# Nanobody variants against a Cryomorphaceae arsenate reductase

Target, arsenate reductase from Cryomorphaceae: MNKFYYLDTCDTCKRIMKELPLSGNVTLREIKSSPPTETEIDSLGKKAGSYEAIFSKRARKYRELGLNTQKLAEADFKKYLLSDYTFLKRPVLETSATAISGNSKIATDIMREALK

Starting nanobody, numbered sequentially along the chain: EVQLVESGGGLVQAGGSLRLSCAASGSPLSDFSNRWYRQAPGKQRELVASIFRFEDPEYVDSVKGRFTISRDNAENTLYLQMNSLKPEDTAVYYCWDILFSGSGETYWGQGTQVTVSS

All structures and outcomes here are computed, and none rests on a binding measurement.

## Threonine 106 to glutamate

This mutation in the binder's CDR3 is predicted to be tolerated, with little net change. Thr106 only grazes target Glu38 and Leu82. Glutamate rests against Glu38 and hydrogen-bonds to its backbone, but the neighbouring negative charges may cancel that gain. The starting design remains the incumbent, the best so far.

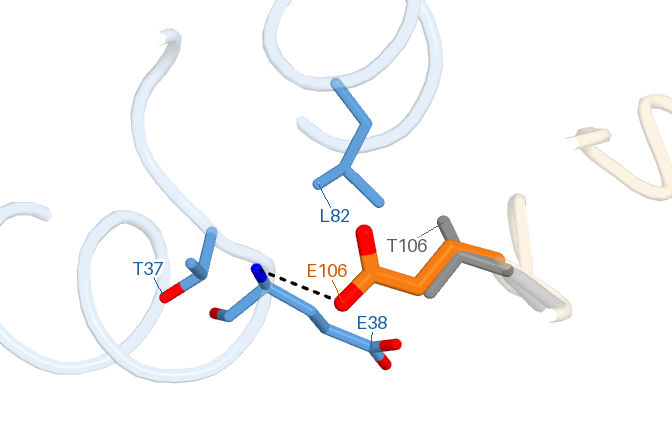
Threonine 106 to glutamate near target Thr37, Glu38 and Leu82, with the old side chain gray, the new one orange and the target's residues blue. The close-ups each come from a single predicted structure, whose polar contacts are dashed; a bond that most other predictions lack is treated as absent in the text.

## Phenylalanine 32 to serine, serine 33 to asparagine, serine 103 to aspartate

The combination is predicted to be damaging. In CDR1, Phe32 lies against target Tyr80 and Ser83, and Ser33 hydrogen-bonds to the target's Ser83 backbone; CDR3's Ser103 only brushes target Lys79. The variant has no reliable pose. Losing the ring's nonpolar surface is one plausible cause.

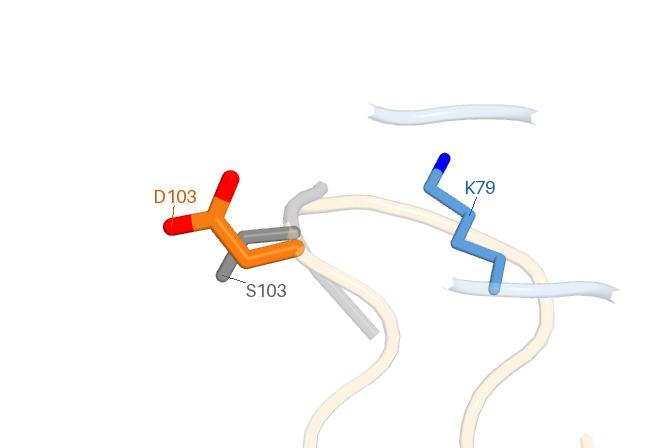
Serine 103 to aspartate near target Lys79, overlaid on the incumbent's pose.

## Phenylalanine 52 to isoleucine, isoleucine 98 to glutamine

These mutations are also predicted to be damaging. CDR2's Phe52 spans target Lys61, Leu65, Ser83, Asp84 and Phe87, while CDR3's Ile98 meets target Leu82. No dependable complex emerges, perhaps because isoleucine covers less than the ring, or because polar glutamine suits a leucine poorly.

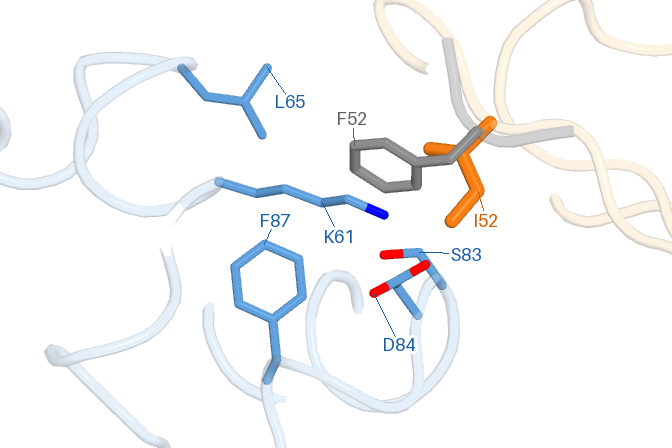
Phenylalanine 52 to isoleucine among target Lys61, Leu65, Ser83, Asp84 and Phe87, on the incumbent's pose.

## Serine 33 to tyrosine, tryptophan 96 to isoleucine, phenylalanine 100 to tyrosine

Together, these are predicted to be damaging. Binder Trp96 grazes target Leu82, and Phe100 sits against target Lys79 and Tyr80, with a backbone hydrogen bond to Lys79. The variant's placement is uncertain. Tyr33 may crowd target Ser83, though its effect is not isolated.

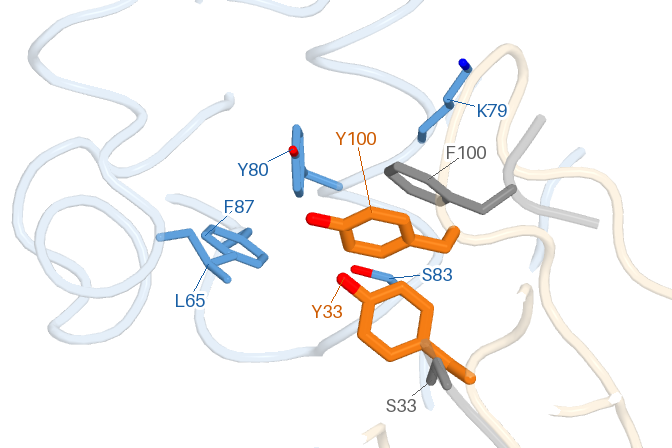
Serine 33 and phenylalanine 100 to tyrosine near target Leu65, Lys79, Tyr80, Ser83 and Phe87, on the incumbent's pose.

## Isoleucine 98 to valine

Even this small trim is predicted to be damaging. Valine has one carbon fewer to offer target Leu82, which might loosen the fit, but that hardly explains why the whole pose becomes unreliable.

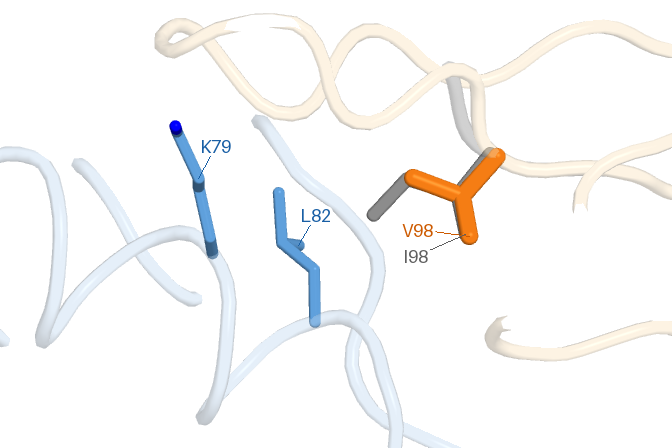
Isoleucine 98 to valine near target Lys79 and Leu82, on the incumbent's pose.

## Glutamate 55 to aspartate, isoleucine 98 to valine, glutamate 105 to arginine

This variant is predicted to be advantageous and becomes the incumbent. In CDR2, the shorter Asp55 keeps the salt bridge to target Lys61, loses the one to Arg60 and stays near Glu64. Val98 still meets target Leu82, so valine's effect depends on context.

In CDR3, Glu105 has no steady contact, whereas Arg105 just reaches target Glu38, where a positive charge should be more welcome. Binder Thr106 gains a backbone hydrogen bond to Glu38 and contact with Leu82, while framework Leu47 loses its backbone bond to target Ser33. No single mutation can take the credit.

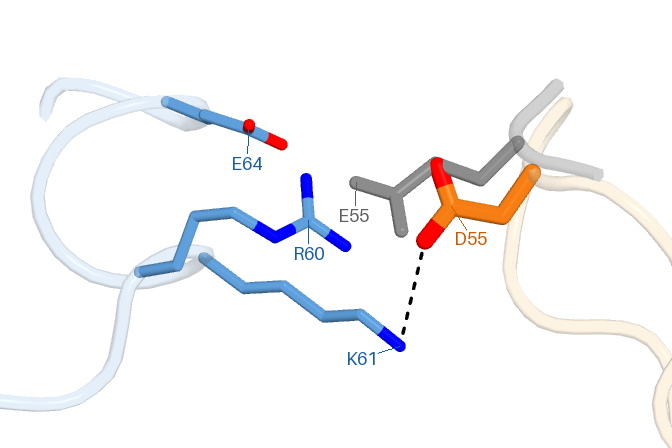
Glutamate 55 to aspartate near target Arg60, Lys61 and Glu64.

## Leucine 99 to phenylalanine, glycine 102 to proline, serine 103 to glycine

The CDR3 trio is predicted to be damaging. Position 99 makes no steady contact either way, and 103 stays peripheral. Pro102 loses glycine's backbone hydrogen bond to target Lys79, and binder Phe100 loses its own bond to Lys79 and its contact with Tyr80, although Phe32 now reaches Lys79. Proline, rigid and lacking an amide hydrogen, may reshape the loop.

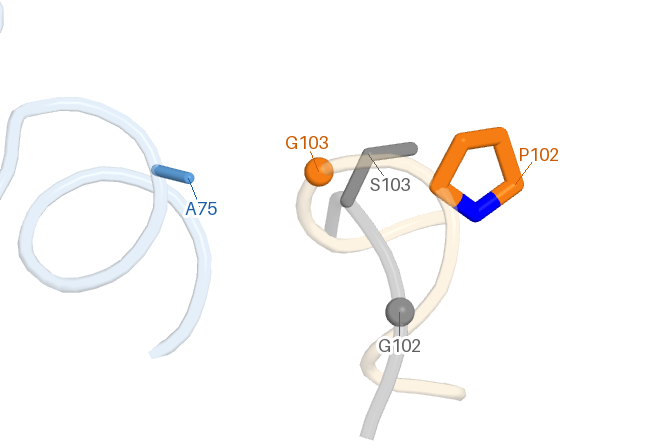
Serine 103 to glycine and glycine 102 to proline near target Ala75.

## Arginine 35 to threonine

This CDR1 mutation alone is predicted to be severely damaging. Arg35 lies against target Pro35 and hydrogen-bonds to the backbone of target Leu82. Threonine is probably too short to do both, and no trustworthy pose remains.

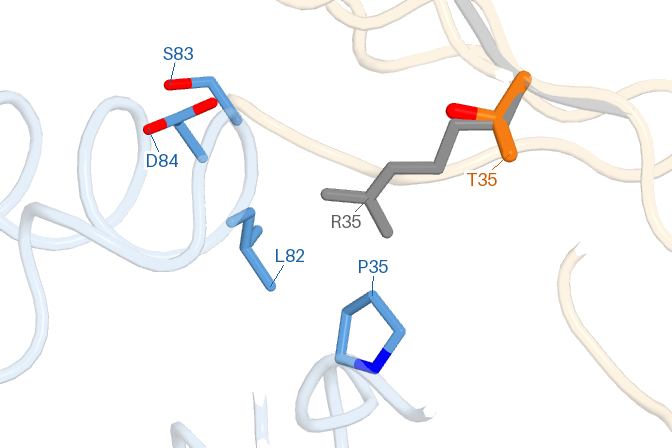
Arginine 35 to threonine near target Pro35, Leu82, Ser83 and Asp84, on the incumbent's pose.

## Arginine 35 to isoleucine

Isoleucine is likewise predicted to be severely damaging, with no settled pose. It could offer target Pro35 a nonpolar surface, but its side chain cannot hydrogen-bond. With both a polar and a nonpolar replacement faring badly, the site appears to need arginine's combination of reach and hydrogen-bond donors.

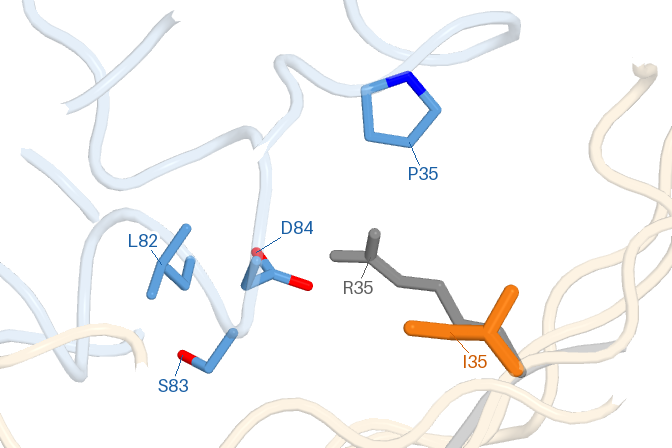
Arginine 35 to isoleucine near target Pro35, Leu82, Ser83 and Asp84, on the incumbent's pose.

## Glycine 102 to glutamine, glycine 104 to leucine

The pair is predicted to be highly damaging. Gly102 bonds through its backbone to target Lys79, and Gly104 skims target Glu38, Lys78, Lys79 and Leu82. The variant cannot be placed confidently; added side chains may crowd the target or restrict the loop's turn.

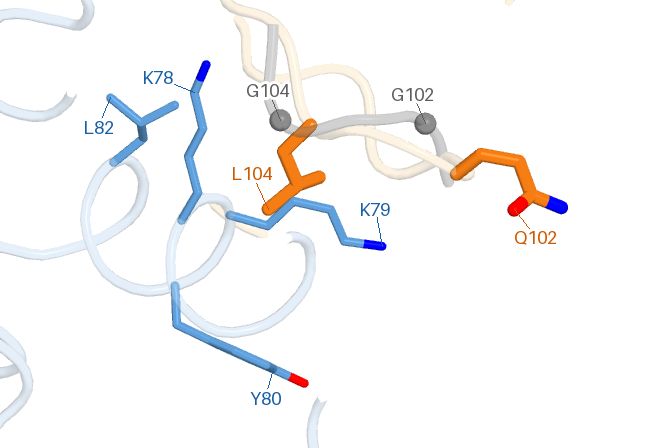
Glycine 104 to leucine and glycine 102 to glutamine near target Lys78, Lys79, Tyr80 and Leu82, on the incumbent's pose.

## Phenylalanine 52 to tyrosine, phenylalanine 100 to leucine, serine 101 to lysine

Here the predicted effect is severely damaging, and the pose is unreliable. Tyr52 adds a hydroxyl to a closely surrounded ring, Leu100 removes the ring beside target Lys79 and Tyr80, and Lys101 puts positive charge where serine brushes Lys79. Any of these could contribute.

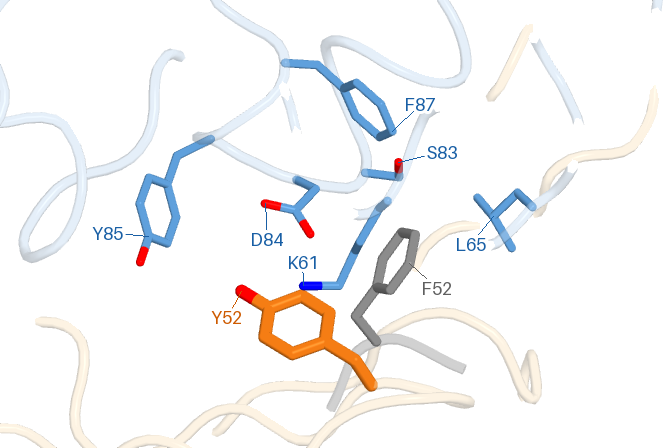
Phenylalanine 52 to tyrosine among target Lys61, Leu65, Ser83, Asp84, Tyr85 and Phe87.

## Phenylalanine 32 to tryptophan, arginine 35 to asparagine, tryptophan 96 to asparagine

This set is predicted to be severely damaging, leaving no credible pose. Losing Arg35 may suffice, given the earlier single mutations. A larger ring against target Tyr80 and a small polar residue near target Leu82 cannot be judged separately.

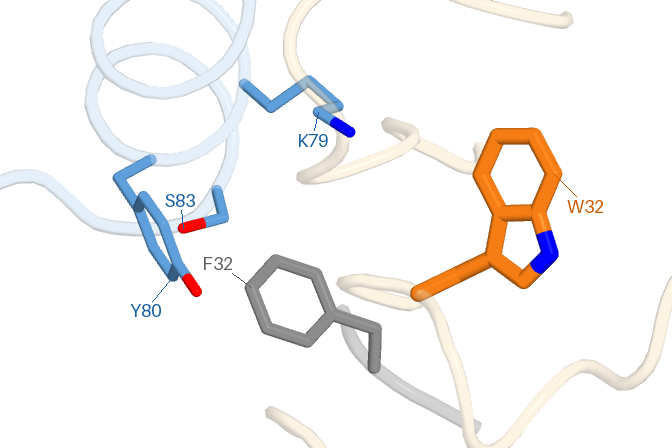
Phenylalanine 32 to tryptophan near target Lys79, Tyr80 and Ser83, on the incumbent's pose.

## Serine 101 to arginine, arginine 105 to asparagine

Moving the loop's positive charge this way is predicted to be highly damaging. It leaves the vicinity of target Glu38 for that of target Lys79, plausibly trading attraction for repulsion. Both original contacts are faint, however, and the variant offers no reliable pose to check this against.

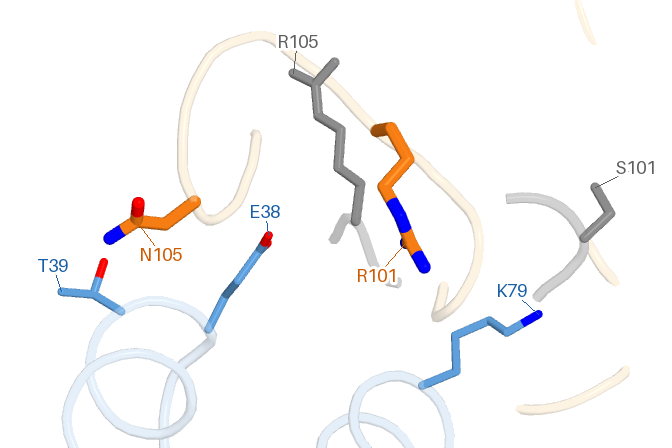
Arginine 105 to asparagine and serine 101 to arginine near target Glu38, Thr39 and Lys79, on the incumbent's pose.

## Phenylalanine 32 to leucine, threonine 106 to glutamate

These two are predicted to be advantageous, giving a new incumbent. Leu32 keeps the contacts with target Tyr80 and Ser83 and adds Lys79, so a ring appears unnecessary. Glu106 retains the backbone hydrogen bond to target Glu38 and, despite their like charges, lies against it and bonds to its backbone. Threonine's contact with target Leu82 goes, as do binder Phe100's bond to Lys79 and contact with Tyr80.

Glu106 made little difference earlier, so the gain could come from Leu32, from the changed background that includes Arg105, or from both.

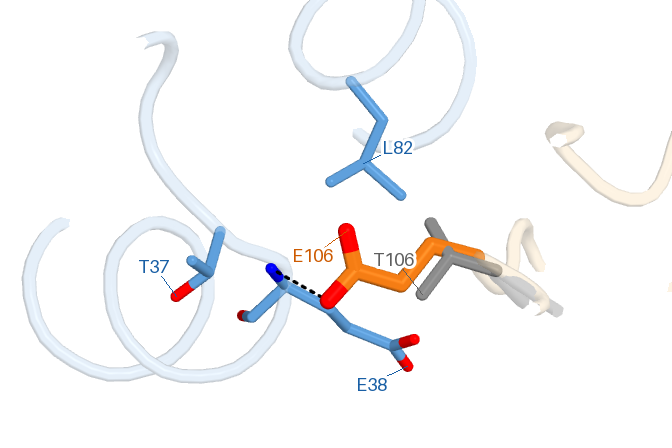
Threonine 106 to glutamate near target Thr37, Glu38 and Leu82.

## Leucine 32 to phenylalanine, glycine 102 to proline, glutamate 106 to threonine

The variant is predicted to be severely damaging and has no dependable pose. Two mutations simply restore the previous incumbent, which implicates Pro102. Gly102 by now only grazes target Ala75, so its backbone freedom may matter more than its contacts, although the earlier proline variant does keep a pose.

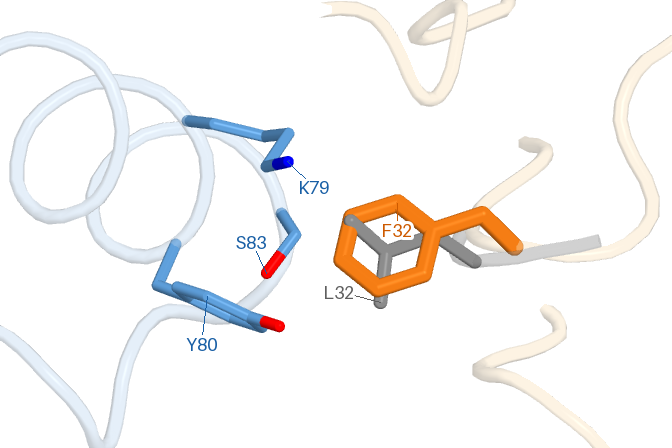
Leucine 32 to phenylalanine near target Lys79, Tyr80 and Ser83.

## Leucine 99 to isoleucine

On its own, this mutation is predicted to be advantageous, and it is carried forward. Neither residue steadily touches the target. Yet binder Phe100 now meets target Ala75, and Arg105 forms a salt bridge with target Glu38, while also nearing the like-charged Lys78. Isoleucine's branching close to the backbone may reposition CDR3.

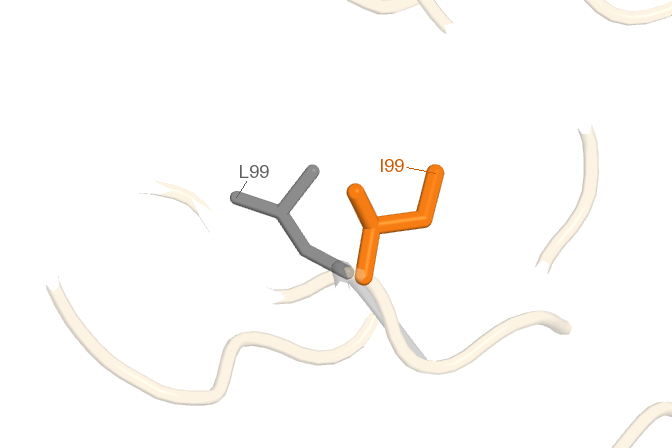
Leucine 99 to isoleucine, with no target residue close enough to draw.

## Arginine 53 to isoleucine, glutamate 58 to aspartate

Both together are predicted to be severely damaging. Ile53 adds target Lys61 to arginine's contact with Leu65, and Asp58 turns a faint contact with target Lys32 into a salt bridge. However, binder Phe52 shifts from target Lys61 and Ser83 toward Tyr85, and Arg35 loses a hydrogen bond to the Ser83 backbone. These CDR2 gains seem to come at the expense of more important contacts.

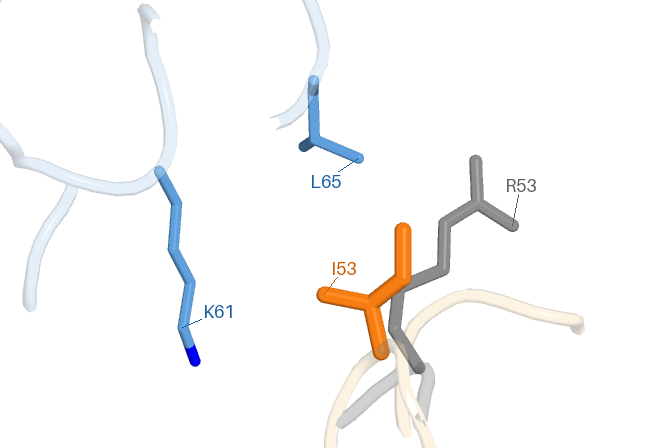
Arginine 53 to isoleucine near target Lys61 and Leu65.

## The final design

The best design overall is the Ile99 variant, which also carries Leu32, Asp55, Val98, Arg105 and Glu106. It is predicted to be highly advantageous over the start, with a confidently modelled interface.

Final sequence: EVQLVESGGGLVQAGGSLRLSCAASGSPLSDLSNRWYRQAPGKQRELVASIFRFDDPEYVDSVKGRFTISRDNAENTLYLQMNSLKPEDTAVYYCWDVIFSGSGREYWGQGTQVTVSS

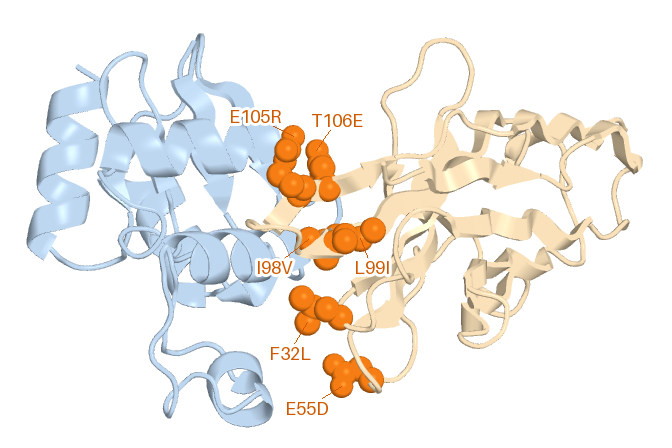
The final complex, target pale blue and binder pale orange, with side chains that differ from the start as orange spheres.

## What this target wants

The predictions favor a binder centred on target Leu82 and Ser83. The clearest requirement is binder Arg35, which rests on target Pro35 and hydrogen-bonds to the backbones of both residues. Nearby, a small Ser33 bonds to Ser83, and framework Leu47 also covers Pro35.

Nonpolar side chains fill out the modelled interface: Leu32 against target Lys79, Tyr80 and Ser83, Trp96 and Val98 against Leu82, Phe100 against Ala75 and Lys79, and Phe52 across the patch of Lys61, Leu65 and Phe87. At the edges, the favored design pairs Asp55 with target Lys61, and Arg105 and Glu106 with target Glu38, while Ile99 seems to help indirectly.

The predictions argue against replacing Arg35 or putting proline at 102. With less certainty, since these mutations come in groups, they also discourage replacing Phe52, adding bulk at 33 or 104, placing positive charge at 101, and gaining peripheral contacts that disturb the hold on target Ser83.